# Designing a minibinder against a lipid-binding hydrolase

The target is a lipid-binding hydrolase from a Saprospiraceae bacterium.

Target sequence: MQLKYYILFFAAVGFLSSCDLGEEPAIEGVAIQEMTGEWWTTFTVGGEDIYGLGHQLITTYNTAGNSTTEMWLDDIQHTWGYKLRVPINFDSQTFGGTDSIPELYFGVKALVNNGQITENDTETSGGNTTDGISFDIEFSNDPGTIYRVEGYRRTGFQEDEH

Starting binder: QFSPEQIEKWIEALEEYKKKKEENGELTPEELKKIKHAIRFMKRTMPQEASILEKLWEEGKLTDEELIEILIEFLRQQ

Nothing was measured in a laboratory, so every structure and every outcome here is a computed prediction.

## The target loop from E48 to L53

The first design changed the starting binder from W to Y at position 10 and from H to R at position 37. Its predicted grip on the target loosened. W10 in helix 1 had packed against target Y51, and H37 in helix 2 against target I50. The variant could not be placed reliably, so either the smaller ring or the added charge may have been responsible.

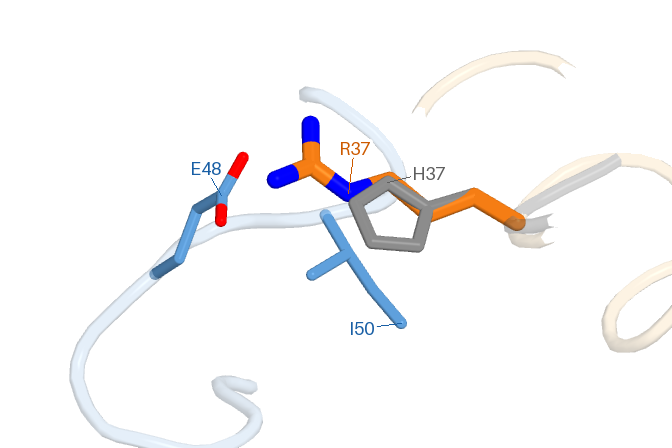
H to R at position 37 near target E48 and I50, with the old side chain gray, the new one orange and target residues blue. Here and below, any dashes link polar atoms that lie close in one sampled model; the discussion ignores those that don't recur across predictions.

With Q to E at position 6, predicted binding went down. Q6 in helix 1 had formed a hydrogen bond with the backbone of target G52, and the variant had no dependable pose. Glutamate lacks glutamine's hydrogen-bond donor, which may explain the loss.

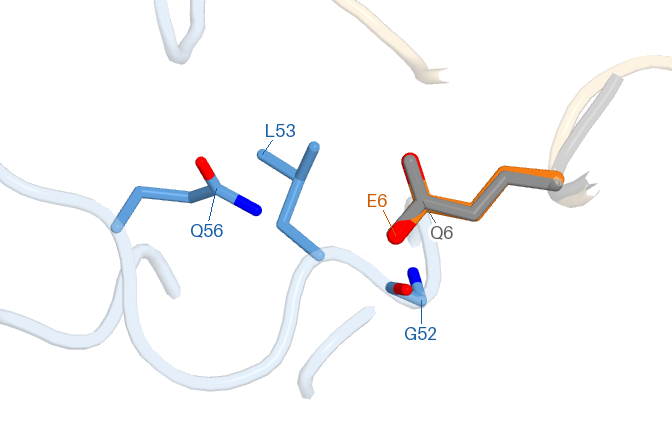
Q to E at position 6, near target G52, L53 and Q56.

Computationally, the binder carrying K to E at position 33 and H to K at position 37 compared unfavorably with the template, the best design so far. Its placement was uncertain. K33 in helix 2 had formed a salt bridge with target E48, which glutamate would be expected to repel, but the ring that lay against target I50 was removed too.

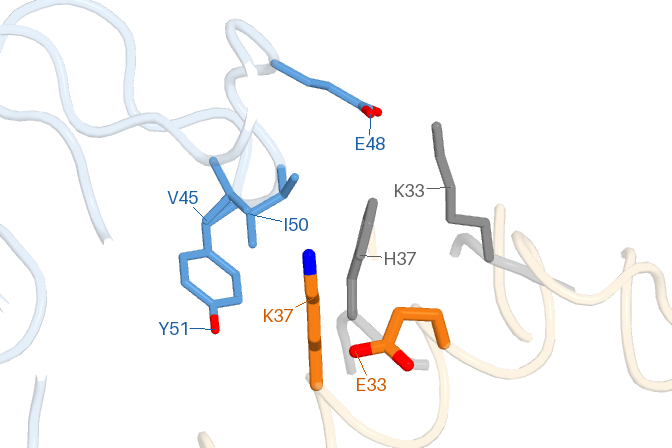
K to E at position 33 and H to K at position 37, near target E48, I50 and Y51.

## Helix 2 and the target loop around D142

After R to H at position 40, the modelled grip neither tightened nor loosened. R40 in helix 2 had formed a salt bridge with target D142, and had both packed against and hydrogen-bonded to target T145. Histidine made just a hydrogen bond to D142, suggesting that this template could do without the charge.

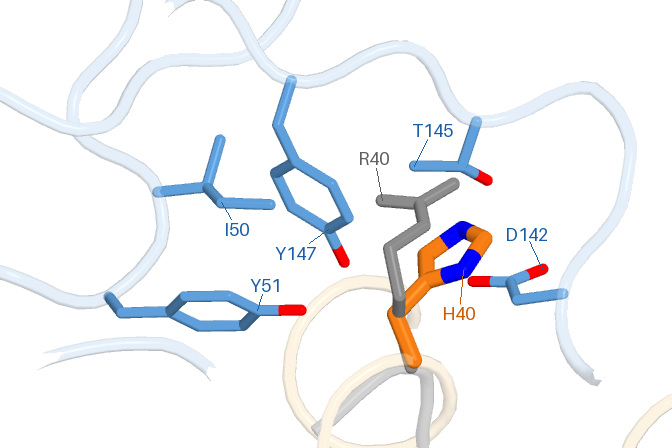
R to H at position 40, near target D142 and T145.

The next design paired K to E at position 34 with R to Q at position 40, and predicted binding stayed put. Position 34, also in helix 2, had no lasting contact with the target before or after. Q40 hydrogen-bonded to target D142 and T145 and packed against T145, perhaps making up for the salt bridge.

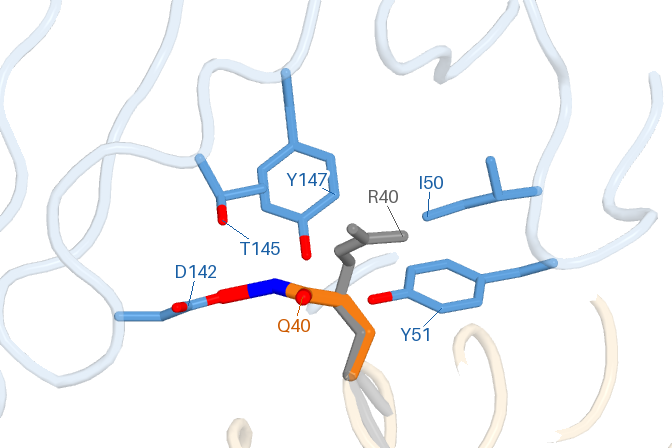
R to Q at position 40 from the double mutant, near target D142 and T145.

On its own, R to Q at position 40 was computed to bind comparably to the template. Glutamine kept only the hydrogen bond to target T145, and binder F41 lost its packing on target Y51. None of these neutral designs was carried forward.

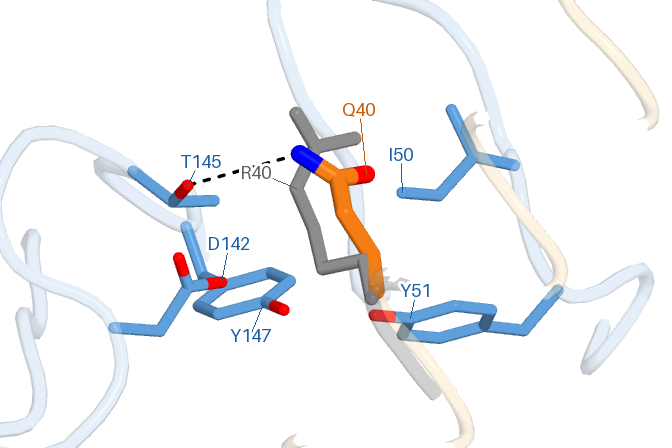
R to Q at position 40, near target Y51, D142 and T145.

## Both target loops and the W80–F106 patch

With Q to R at position 6 and K to Y at position 43, the predicted grip tightened greatly. R6 kept the hydrogen bond to the backbone of target G52 and added packing there. Y43 in helix 2 gave up lysine's salt bridge with target D142, but still packed on it and kept a backbone hydrogen bond to target N141.

Nearby, binder R40 traded its hydrogen bond to target T145 for packing on D142, and binder R44 gained a backbone hydrogen bond to N141. Closer packing at both loops may explain the gain, though neither mutation was tried alone. This design became the template.

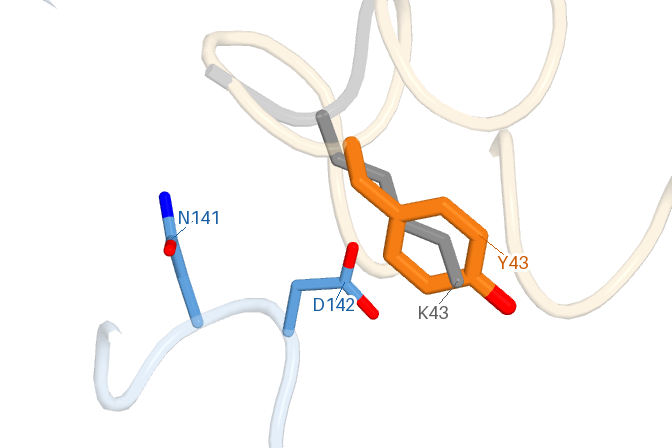
K to Y at position 43, beside target N141 and D142.

For F to L at position 2, predicted binding fell sharply. This residue, in the binder's N-terminal loop, packed against target Y51 and L53 both before and after, so the contacts do not explain the drop. A broad aromatic face may have fitted better than a branched chain.

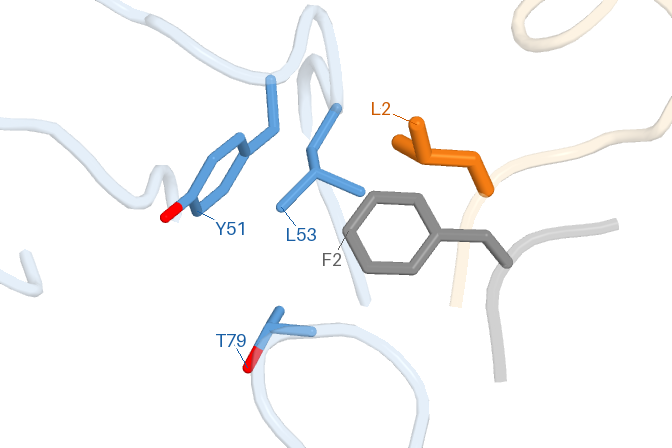
F to L at position 2, near target Y51, L53 and T79.

Computationally, the binder carrying R to P at position 6 and F to R at position 41 fared far worse than the template. No trustworthy pose emerged. Proline cannot reproduce arginine's hydrogen bond to target G52 and tends to disrupt helices. Meanwhile, arginine put a charge in helix 2 where F41 had packed on target Y51. Either could have done the damage.

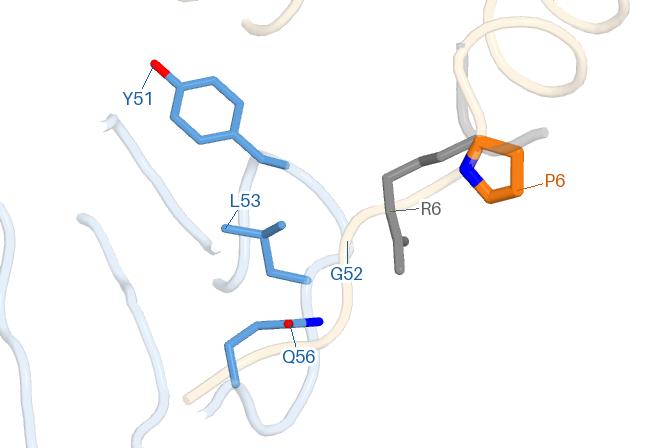
R to P at position 6, near target Y51, G52 and L53.

With R to K at position 40 and Y to Q at position 43, the modelled grip loosened considerably. K40 kept the salt bridge to target D142 and touched target T145, but lacked arginine's packing on target I50, Y51 and D142. Q43 still contacted target N141 and D142, while binder R44 lost its packing on target F106. Preserving the charge was apparently not enough.

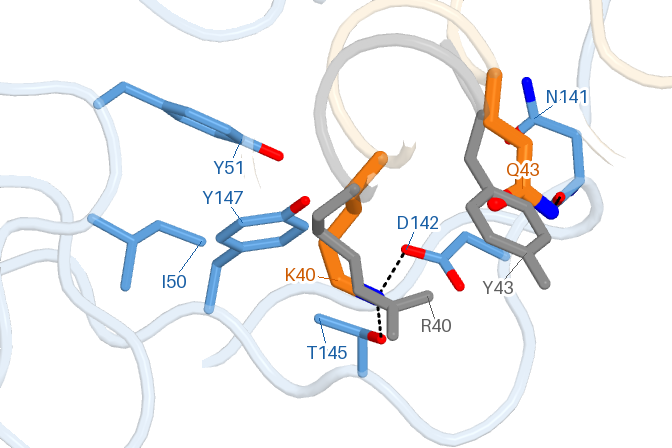
R to K at position 40 and Y to Q at position 43, near target I50, Y51, N141 and D142.

R to Q at position 40 was then tried on this template, and predicted binding dropped steeply. The variant could not be positioned with confidence. The same mutation had been harmless in the starting binder, but here R40 lay against target I50, Y51, D142 and T145 as well as forming its salt bridge. A mutation's effect can depend on the rest of the design.

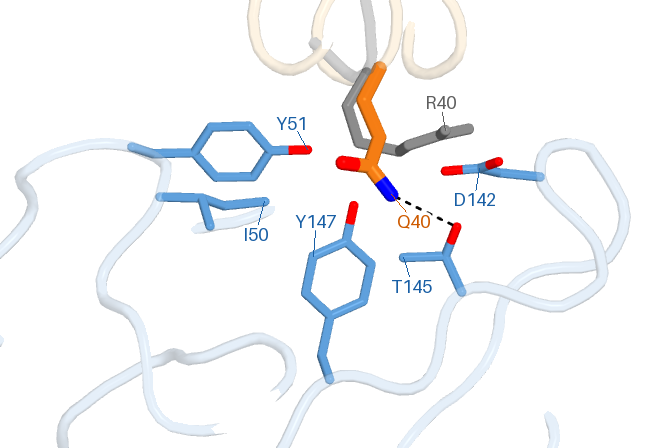
R to Q at position 40, near target I50, Y51, D142 and T145.

The binder carrying F to H at position 2 and K to R at position 33 was computed to bind much less well than the template. Its pose was unresolved. Arginine could in principle keep the salt bridge to target E48, whereas histidine offered target Y51 and L53 a smaller, more polar ring. Given the leucine result, position 2 was the likelier cause, though this was not isolated.

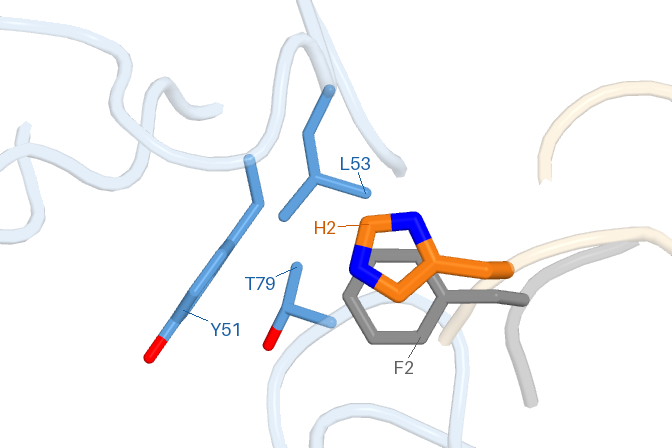
F to H at position 2, near target Y51, L53 and T79.

After R to F at position 40 and R to K at position 44, the predicted grip weakened greatly. Again there was no reliable placement. Phenylalanine cannot form a salt bridge with target D142. R44, in the loop after helix 2, had packed on target W80 and F106 and hydrogen-bonded to the W80 backbone. Lysine lacks the flat guanidinium group that suits such aromatic neighbors.

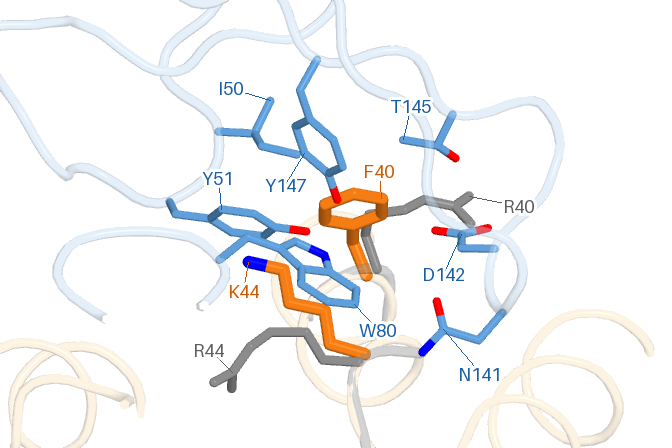
R to F at position 40 and R to K at position 44, near target Y51, W80 and D142.

For F to L at position 41, predicted binding went far down. Leucine still packed on target Y51, and the binder even gained contacts, from W10 to target I50 and from K34 to target E48. The contacts leave the loss unexplained, though ring-against-ring packing may have mattered.

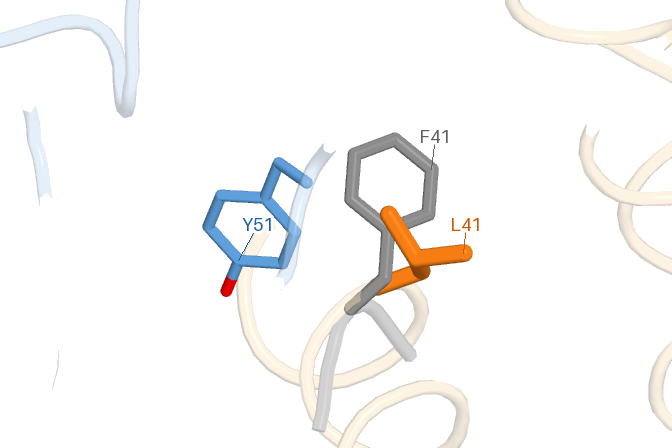
F to L at position 41, beside target Y51.

Computationally, the binder carrying R to L at position 40 and R to V at position 44 compared very unfavorably with the template. It adopted a different pose, with L40 on target Y51 and W80, and V44 on target F106. The salt bridge to target D142 and the hydrogen bond to W80 were gone, and nonpolar packing apparently did not replace them.

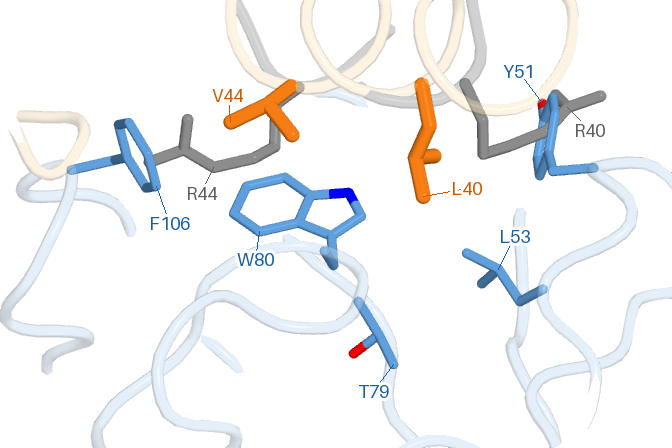
R to L at position 40 and R to V at position 44, near target Y51, W80 and F106.

## The end of helix 2 and the loop after it

With Y to R at position 43, the modelled grip loosened markedly. Arginine formed a salt bridge with target D142 but lost the backbone hydrogen bond to target N141. Binder R40 also stopped packing on D142, and binder R44 on target F106. This single mutation showed that tyrosine mattered in this template, perhaps by helping its neighbors sit well.

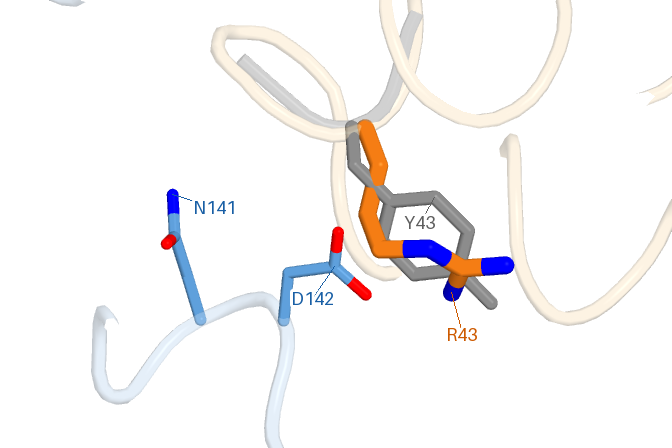
Y to R at position 43, beside target N141 and D142.

For F to Y at position 41 together with Y to P at position 43, predicted binding fell a long way. Y41 still packed on target Y51. P43 kept the backbone hydrogen bond to target N141 but packed there instead of on target D142, and binder R44 lost its own bond to N141. Proline may have distorted the helix end, although the added hydroxyl at position 41 could also have contributed.

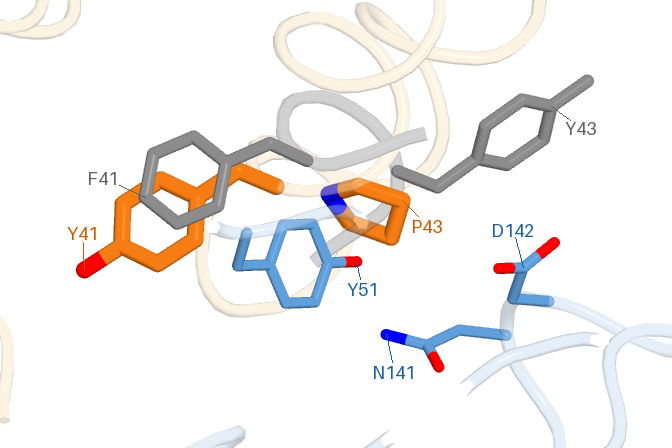
F to Y at position 41 and Y to P at position 43, near target Y51, N141 and D142.

Computationally, the binder carrying T to G at position 45 compared favorably with the template. Threonine in this loop had packed on target F106, which glycine only grazed, and the pose shifted. Binder W10 gained a hydrogen bond to the backbone of target Y51, and binder H37 gained one to target D142. K34 took over from K33 in the salt bridge to target E48, while F2 left target Y51 and L53. Glycine's small size and flexibility may have let the binder settle differently. The mutation was kept.

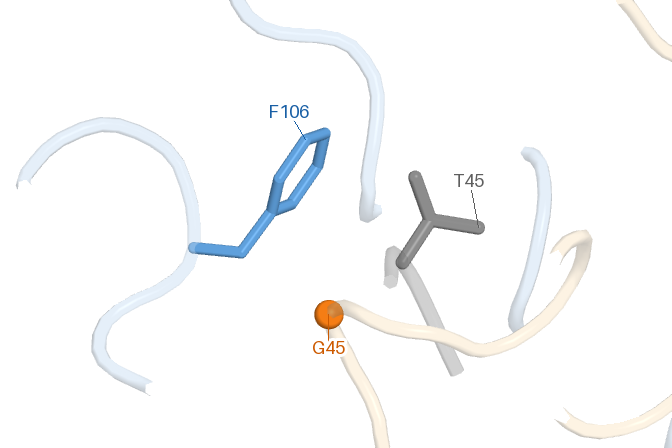
T to G at position 45, beside target F106.

## The whole interface

That design was the best overall, and was predicted to bind far better than the start, with a confidently modelled interface. It carried Q to R at position 6, K to Y at position 43 and T to G at position 45.

Final binder: QFSPERIEKWIEALEEYKKKKEENGELTPEELKKIKHAIRFMYRGMPQEASILEKLWEEGKLTDEELIEILIEFLRQQ

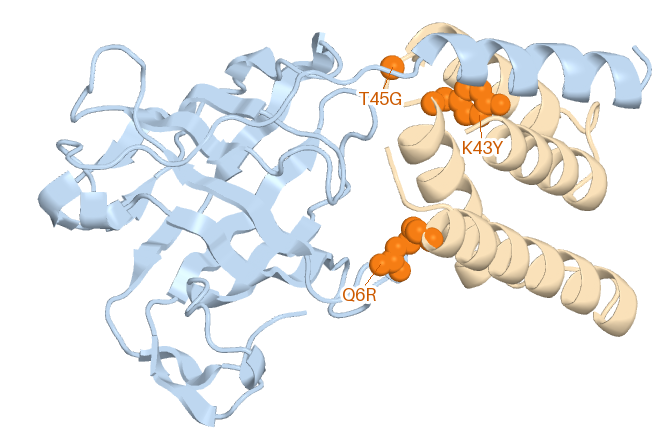
The final complex, with the target pale blue, the binder pale orange and the side chains that differ from the start as orange spheres.

In this model, binder F2 rested on target H78, and the binder also covered the target's hydrophobic N-terminal helix. Binder Y43, I52, L53, L56 and I70 gathered around target F10, with L62 on target Y6 and F74 on target A11 and G14. Apart from Y43, none of the residues facing that helix was mutated, so their importance remained untested.

Against this target, the predictions favor aromatic side chains near target Y51, namely F41 and probably W10, along with phenylalanine at binder position 2. They favor a hydrogen-bond donor such as arginine at position 6 for the G52 backbone, and probably a lysine within reach of target E48. Once R6 and Y43 are present, they favor arginine at position 40 for target D142. Tyrosine is preferred at position 43 and glycine at 45, while arginine at 44 appears to suit target W80 and F106, though it was never changed alone.

The predictions argue against glutamate at position 6, leucine in place of F2 or F41, and probably proline in the contacting helices. They also argue against trading Y43 for a positive charge, even though that adds a salt bridge to target D142.